Client: What is the target, and where does the binder sit?

Consultant: It is a DUF302 domain-containing protein from Niallia, possibly just one domain of it. The site spans several strands, a loop and neighbouring helices, mixing acidic and hydrophobic side chains.

Client: The target sequence is MKYPQKEFNSDLRKLIKNKEKVLTIFMKEYLKKKKPILMEVGLLLEAEFVIEGNDPFIPGYNSSISIGINESEGEPLDIHIIYIWECNCRFLGVPIGRRIPGSKITGELIDEAVEEIEQELTLFLEELVSDCL

The starting design, a 66-residue minibinder, is HLPLRVRGGGRPEAEYVIAYARLLIRRAEEEPDPAIEAAIRSLLDRLRERYPDDPEVQAFLAEVLQ

Consultant: Every structure and binding effect here is computed, so however plausible, none is a measurement. Each variant changes the template, meaning the best design so far.

Client: How do the binder changes His1 to Arg, Leu23 to Met and Ala35 to Val affect recognition?

Consultant: Predicted recognition improves greatly, making this the template. Where His1 barely reached, Arg1 forms salt bridges with target Glu71 and Glu75. Met23 keeps leucine's packing on target Glu46, Ala47 and Glu48 and extends to Val50 and Ser66, while Val35 settles against target Leu44. The binder's strand also gains backbone hydrogen bonds to target Ile79. Longer reach plausibly helps, though no single change can take the credit.

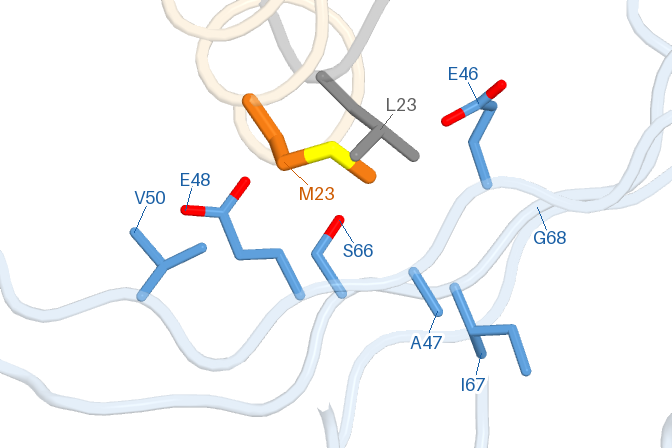
Binder Leu23 to Met near target Glu46, Glu48, Val50 and Ser66, with the old side chain gray, the new one orange and target residues blue. Only one of the repeated predictions is pictured each time, with dashes for its possible hydrogen bonds; the text goes by what most predictions agree on, which may be fewer bonds.

Client: Which way do Arg7 to Lys, Arg27 to Trp and Ala39 to Val shift affinity?

Consultant: Sharply downward, by prediction, with no reliable pose. In the template, Arg7 pairs with target Asp78, Glu127 and Asp131, and Arg27 with target Glu46 and Glu48. Lysine may not reproduce arginine's broad hydrogen bonding, and tryptophan has no charge to offer. The effect of enlarging Ala39, against target Gly74, cannot be separated out.

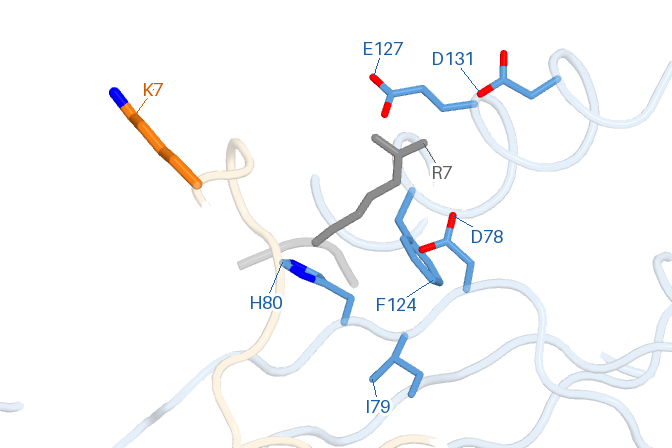
Binder Arg7 to Lys, overlaid on the template's pose, near target Asp78, Glu127 and Asp131.

Client: Evaluate Ser42 to Phe with Leu43 to Ala: better, worse or equivalent?

Consultant: A much worse binder, as modelled. Phe42 packs on target Glu75 and Pro76 but loses serine's hydrogen bond to Glu75, and Ala43 no longer reaches Pro76. The added ring apparently fails to compensate.

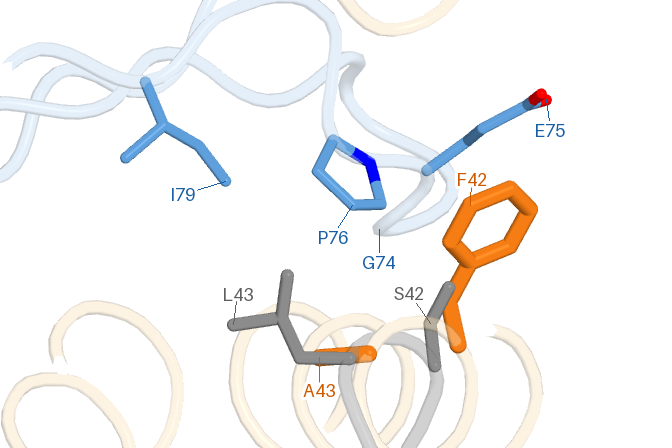
Binder Ser42 to Phe and Leu43 to Ala beside target Glu75 and Pro76.

Client: If Val17 to Ile, Arg26 to Asn and Arg27 to Lys were the only differences, would binding stay the same?

Consultant: No, it is predicted to increase, and this becomes the template. Lys27 keeps the salt bridges to target Glu46 and Glu48 without arginine's closeness to the positive target Lys35, which may relieve repulsion. Asn26 gives up packing on target Val50, and Ile17, like valine, only grazes target Ile79.

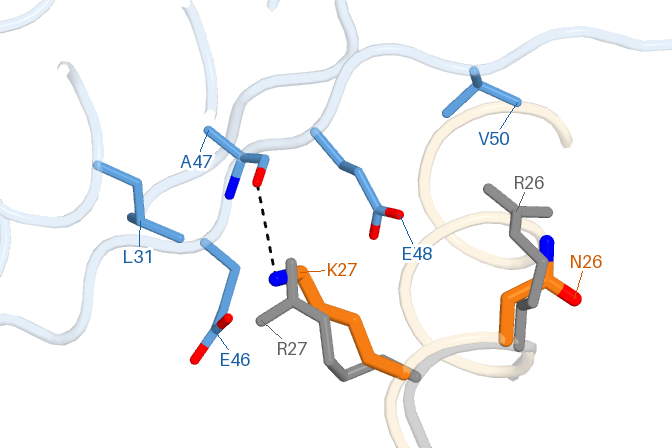
Binder Arg27 to Lys and Arg26 to Asn near target Glu46, Glu48 and Val50.

Client: Do Tyr16 to Asn, Lys27 to Leu and Ser42 to Val strengthen or weaken binding?

Consultant: They are predicted to weaken it. Asn16 still packs on target Ile81 and adds a hydrogen bond to Tyr83. But Leu27 trades its salt bridges for packing on target Glu46, and Val42 loses the hydrogen bond to target Glu75. Removing partners for those acids is the likely cost.

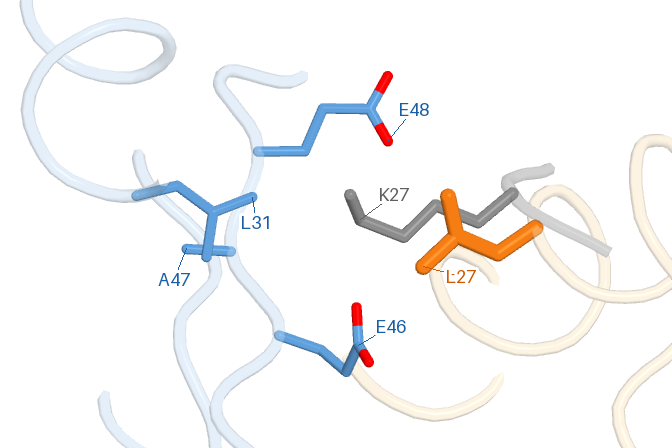
Binder Lys27 to Leu beside target Glu46 and Glu48.

Client: What do Leu4 to Thr, Leu24 to Phe and Ile36 to Ala do to recognition?

Consultant: It suffers badly in the prediction, which finds no convincing placement. Template Leu4 lies along target Pro76 through Ile79, while Leu24 and Ile36 pack on target Glu46. Shrinking two hydrophobic side chains and enlarging another may spoil that fit.

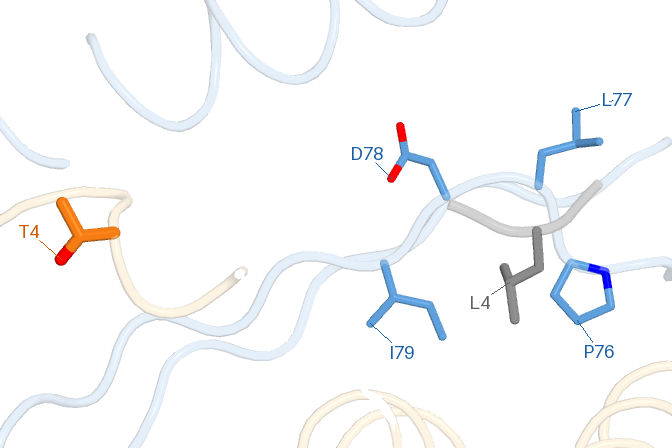
Binder Leu4 to Thr, overlaid on the template's pose, beside target Pro76 through Ile79.

Client: Where does affinity go with Lys27 to Glu, Ser42 to Asp and Leu43 to Lys?

Consultant: Predicted affinity falls steeply, and the docking is uncertain. On the template's pose, Glu27 would face target Glu46 and Glu48, and Asp42 target Glu75, suggesting repulsion. Lys43 would also put a charge where leucine packs on target Pro76.

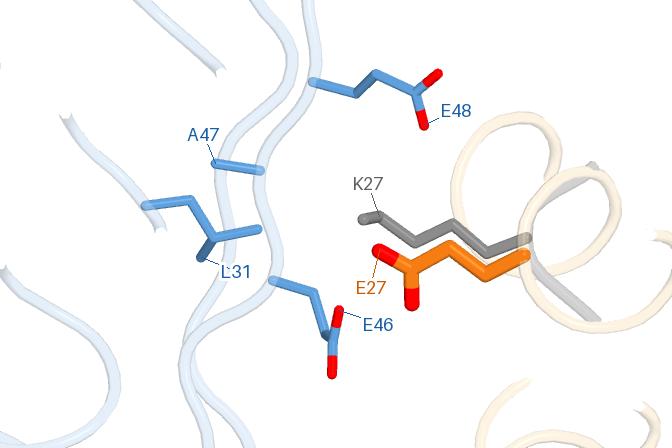
Binder Lys27 to Glu, overlaid on the template's pose, near target Glu46 and Glu48.

Client: How would you rate Leu24 to His, Lys27 to His and Ile36 to Thr?

Consultant: As a far worse binder in the model, without a dependable pose. All three template residues contact target Glu46. Mostly neutral histidine is probably a poor substitute for lysine, and the other changes make hydrophobic packing positions polar.

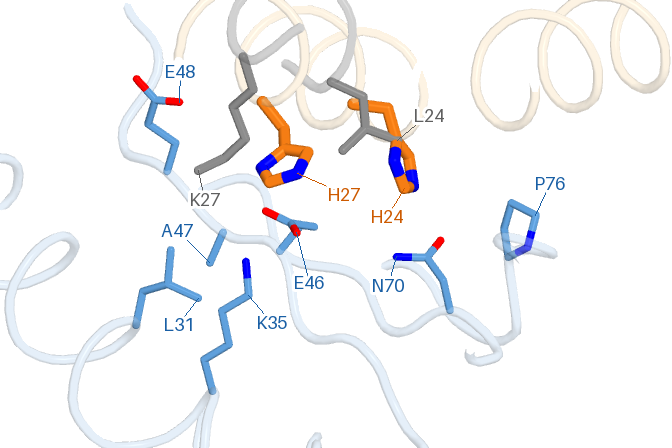
Binder Lys27 to His and Leu24 to His, overlaid on the template's pose, near target Glu46 and Glu48.

Client: Would binding hold steady with Gly8 to Leu, Tyr20 to Leu and Met23 to Leu?

Consultant: No, it is expected to drop greatly, and the binder adopts another pose. Tyr20 packed on target Ile67, Gly68 and Ile79 and hydrogen-bonded to Asn70. Now Leu20 and Leu23 merely brush target Glu40, and Leu8 has no lasting contact. The starting design docked at the site with Leu23, so I suspect the other changes more, especially losing tyrosine.

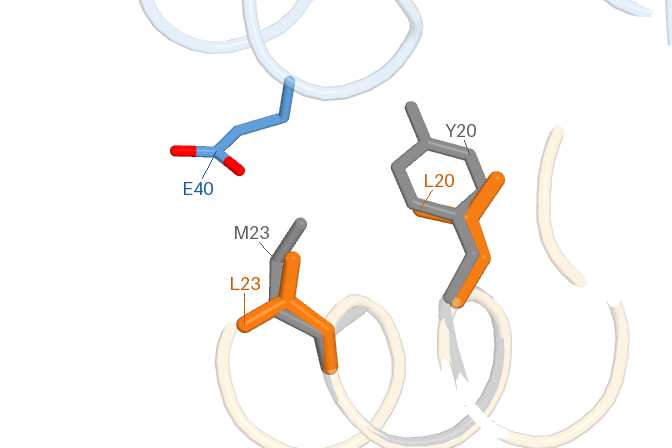
Binder Tyr20 to Leu and Met23 to Leu near target Glu40, with the template overlaid on the variant's pose.

Client: Is binding stronger or weaker with Glu15 to Leu, Tyr20 to Gln and Leu43 to Phe?

Consultant: Much weaker by prediction, with no trustworthy pose. Leu15 cannot keep glutamate's hydrogen bond to target Tyr83, Gln20 lacks the ring that lay across the target's strands, and Phe43 might crowd target Pro76.

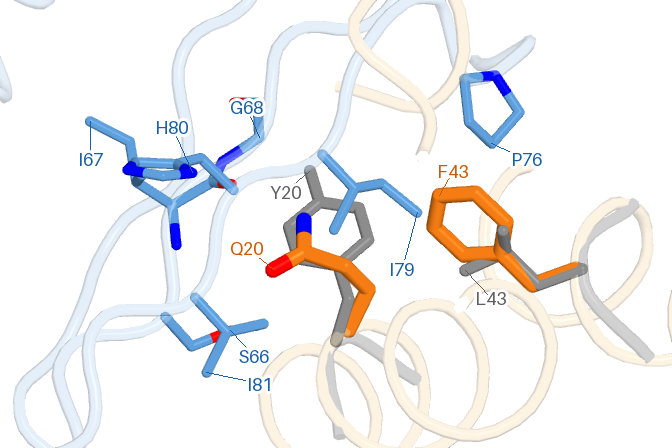
Binder Tyr20 to Gln and Leu43 to Phe, overlaid on the template's pose, near target Ile67, Pro76 and Ile79.

Client: Help me understand recognition with Glu15 to Arg, Arg22 to Glu and Leu43 to Ala.

Consultant: Modelled recognition suffers severely, leaving the pose unresolved. Arg15 would remove a like-charge pairing with target Glu86, but Glu22 would turn a salt bridge with target Glu52 into one. Ala43 again strips away the side chain that packs on target Pro76.

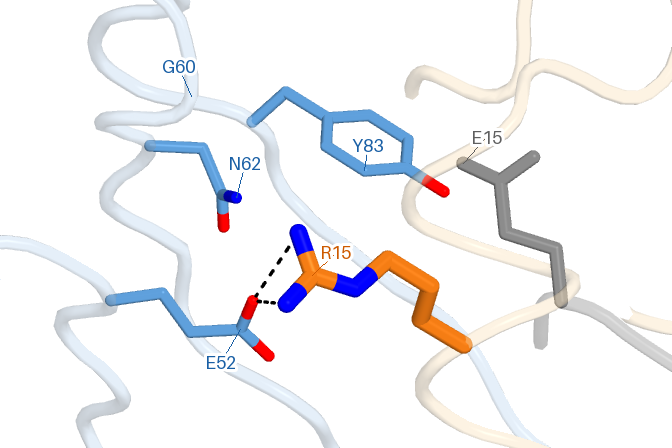
Binder Glu15 to Arg near target Glu52, Asn62 and Tyr83.

Client: Predict the shift in affinity for Ala19 to Leu with Tyr20 to Met.

Consultant: Likely far downward, with no credible pose. Ala19 packs on target Ile81, where leucine may not fit. Met20 lacks tyrosine's ring and its hydroxyl for target Asn70. Every Tyr20 replacement so far fares badly, though always alongside other changes.

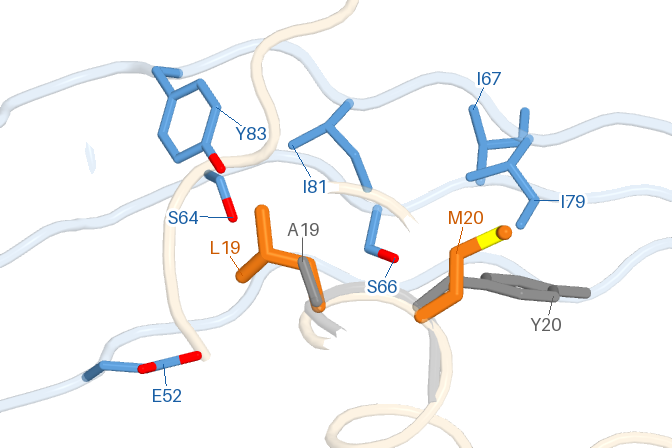
Binder Tyr20 to Met and Ala19 to Leu, overlaid on the template's pose, near target Ile67, Ile79 and Ile81.

Client: Better, worse or equivalent with Arg11 to Gln and Val35 to Lys?

Consultant: Worse, as computed. Gln11 still packs on target Tyr83 but loses the salt bridge to Glu86. Lys35 in the binder hardly meets target Leu44, where valine packed. Either loss could be responsible.

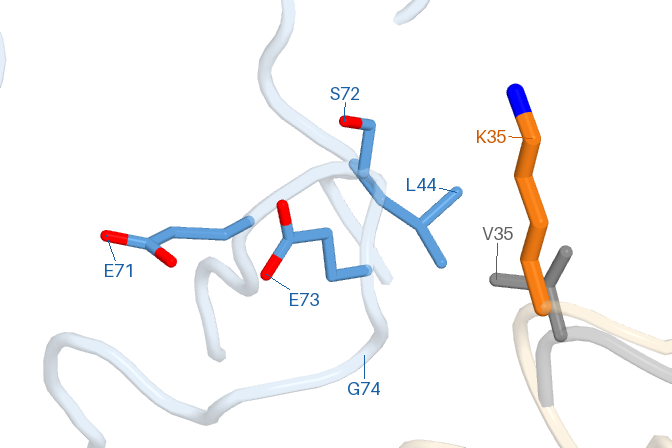
Binder Val35 to Lys near target Leu44, Ser72 and Gly74.

Client: With only Tyr16 to Asn and Ala39 to Ile, would binding stay the same?

Consultant: No, predicted binding increases, and this becomes the template. Ile39 extends alanine's packing on target Gly74 to Asn70. Asn16 again hydrogen-bonds to target Tyr83, and Arg7 gains a backbone bond to target Ile81 while letting go of Asp78 and Phe124. Asn16 also appeared in a weaker variant, which points toward the changes at 27 and 42 as the trouble there.

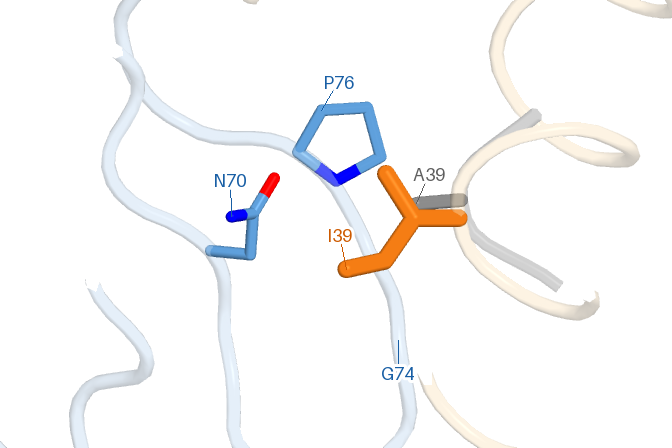
Binder Ala39 to Ile beside target Asn70, Gly74 and Pro76.

Client: Do Arg5 to Gly, Arg7 to Gln and Met23 to Pro strengthen or weaken binding?

Consultant: They are predicted to weaken it greatly. The pose changes, and none of the new residues holds a contact. The arginines paired their backbones with target Leu77, Ile79 and Ile81, and their charges with target Asp78, Glu127 and Asp131. Glycine may also loosen the binder's strand, and proline disrupt its first helix.

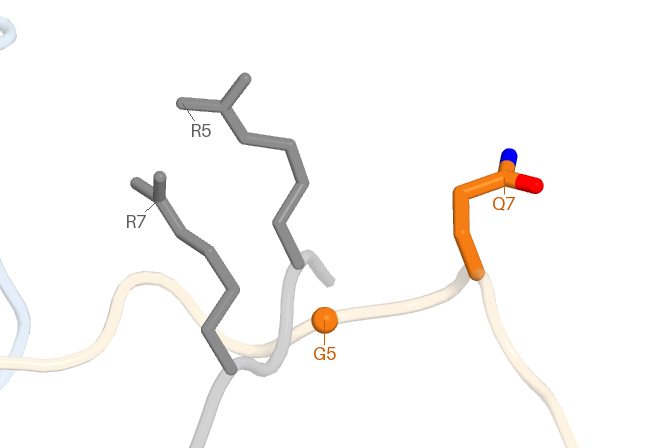
Binder Arg5 to Gly and Arg7 to Gln, with the template overlaid on the variant's pose.

Client: How does recognition respond to Arg7 to Phe, Arg11 to Ile and Ser42 to Leu?

Consultant: It is expected to suffer heavily, and no firm pose emerges. These hydrophobic residues cannot supply the template's salt bridges to target Glu127 and Glu86 or its hydrogen bond to target Glu75.

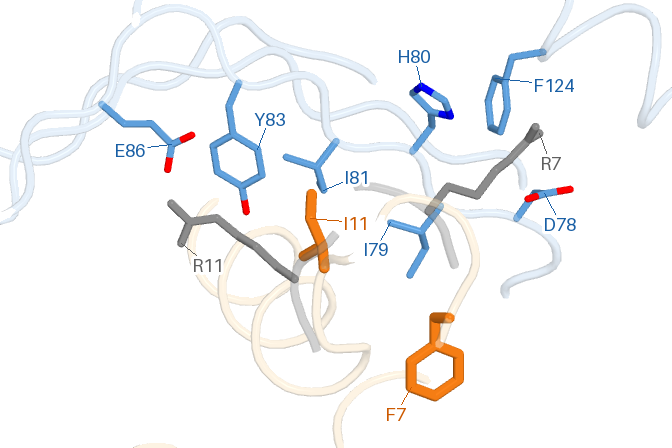
Binder Arg7 to Phe and Arg11 to Ile, overlaid on the template's pose, near target His80, Tyr83 and Glu86.

Client: Which direction does affinity take with Leu4 to Ala, Asn16 to Ser and Lys27 to Arg?

Consultant: Downward, the prediction says. Ala4 loses most of leucine's packing along target Pro76 through Ile79, and Ser16 drops the hydrogen bond to target Tyr83. Arg27 bridges target Glu46 and Glu48 but again approaches target Lys35. Lost contacts and repulsion could both contribute.

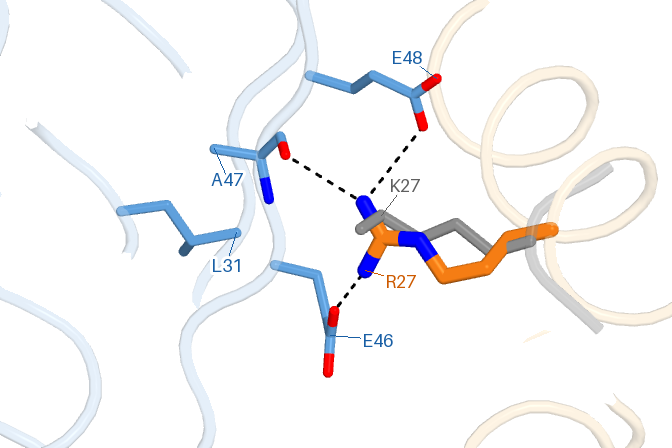
Binder Lys27 to Arg near target Glu46, Ala47 and Glu48.

Client: Evaluate Arg5 to Lys, Ile17 to Phe and Ile39 to Met.

Consultant: A worse binder, as modelled. Lys5 keeps the backbone pairing and the salt bridge to target Asp131 but loses Asp78. Phe17 gains packing on target Ile79, and Met39 leaves target Gly74 for Leu44 and Glu46. Arg1 and Ser42 both release target Glu75. With gains and losses mixed, the contacts don't settle the cause.

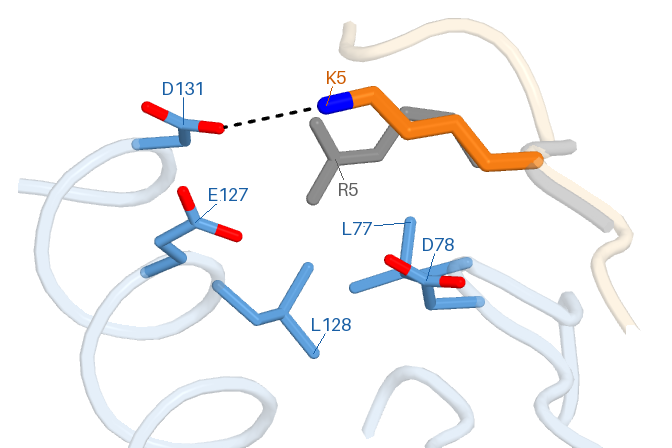
Binder Arg5 to Lys near target Leu77, Asp78 and Asp131.

Client: Would Arg5 to His, Gly8 to Met and Lys27 to Tyr leave binding as it is?

Consultant: No, a large decrease is predicted, with no clear pose. His5 and Tyr27 probably forfeit salt bridges to target Asp78, Asp131 and Glu46. Met8 adds bulk where glycine only skimmed target Ile81 and Tyr83.

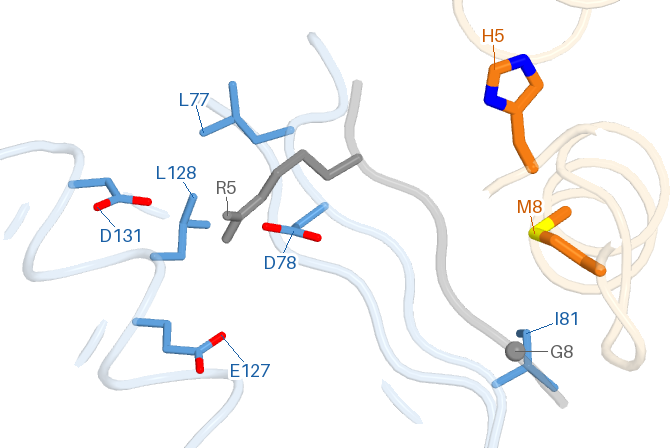
Binder Arg5 to His and Gly8 to Met, overlaid on the template's pose, near target Asp78, Ile81 and Asp131.

Client: Which design comes out best overall?

Consultant: The template carrying Arg1, Asn16, Ile17, Met23, Asn26, Lys27, Val35 and Ile39. It is predicted to bind far better than the start, with a confidently modelled interface. Its sequence is RLPLRVRGGGRPEAENIIAYARMLINKAEEEPDPVIEAIIRSLLDRLRERYPDDPEVQAFLAEVLQ

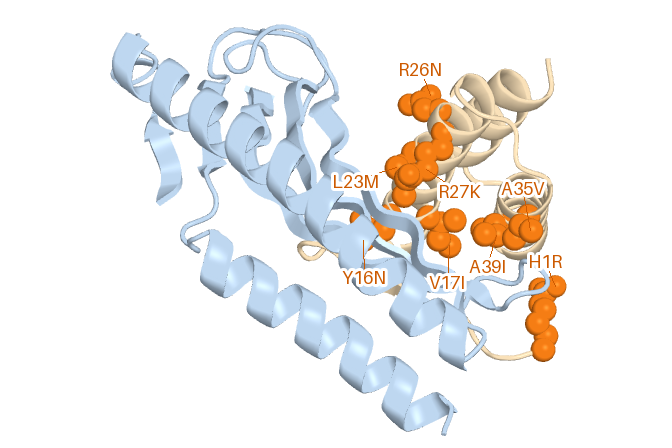
The final complex, with the target pale blue, the binder pale orange and side chains that differ from the start as orange spheres.

Client: So what does this target want?

Consultant: The predictions favor a binder strand that pairs with target Leu77, Ile79 and Ile81, and positive charges facing the target's acids: Arg1 for Glu75, Arg5 for Asp78 and Asp131, Arg7 for Glu127, Arg11 for Glu86 and Lys27 for Glu46.

For packing, they favor the binder's aromatic Tyr20 across target Ile67, Gly68 and Ile79, long Met23 reaching target Val50, Leu4 and Leu43 on target Pro76, Leu24 and Ile36 on target Glu46, and Ile39 on target Asn70 and Gly74. Small polar Asn16 and Ser42 supply hydrogen bonds to target Tyr83 and Glu75.

They disfavor removing those positive charges, placing acids opposite acids, replacing Tyr20, and shrinking Leu4 or Leu43. Since the changes always come in groups, each single-position preference remains an inference.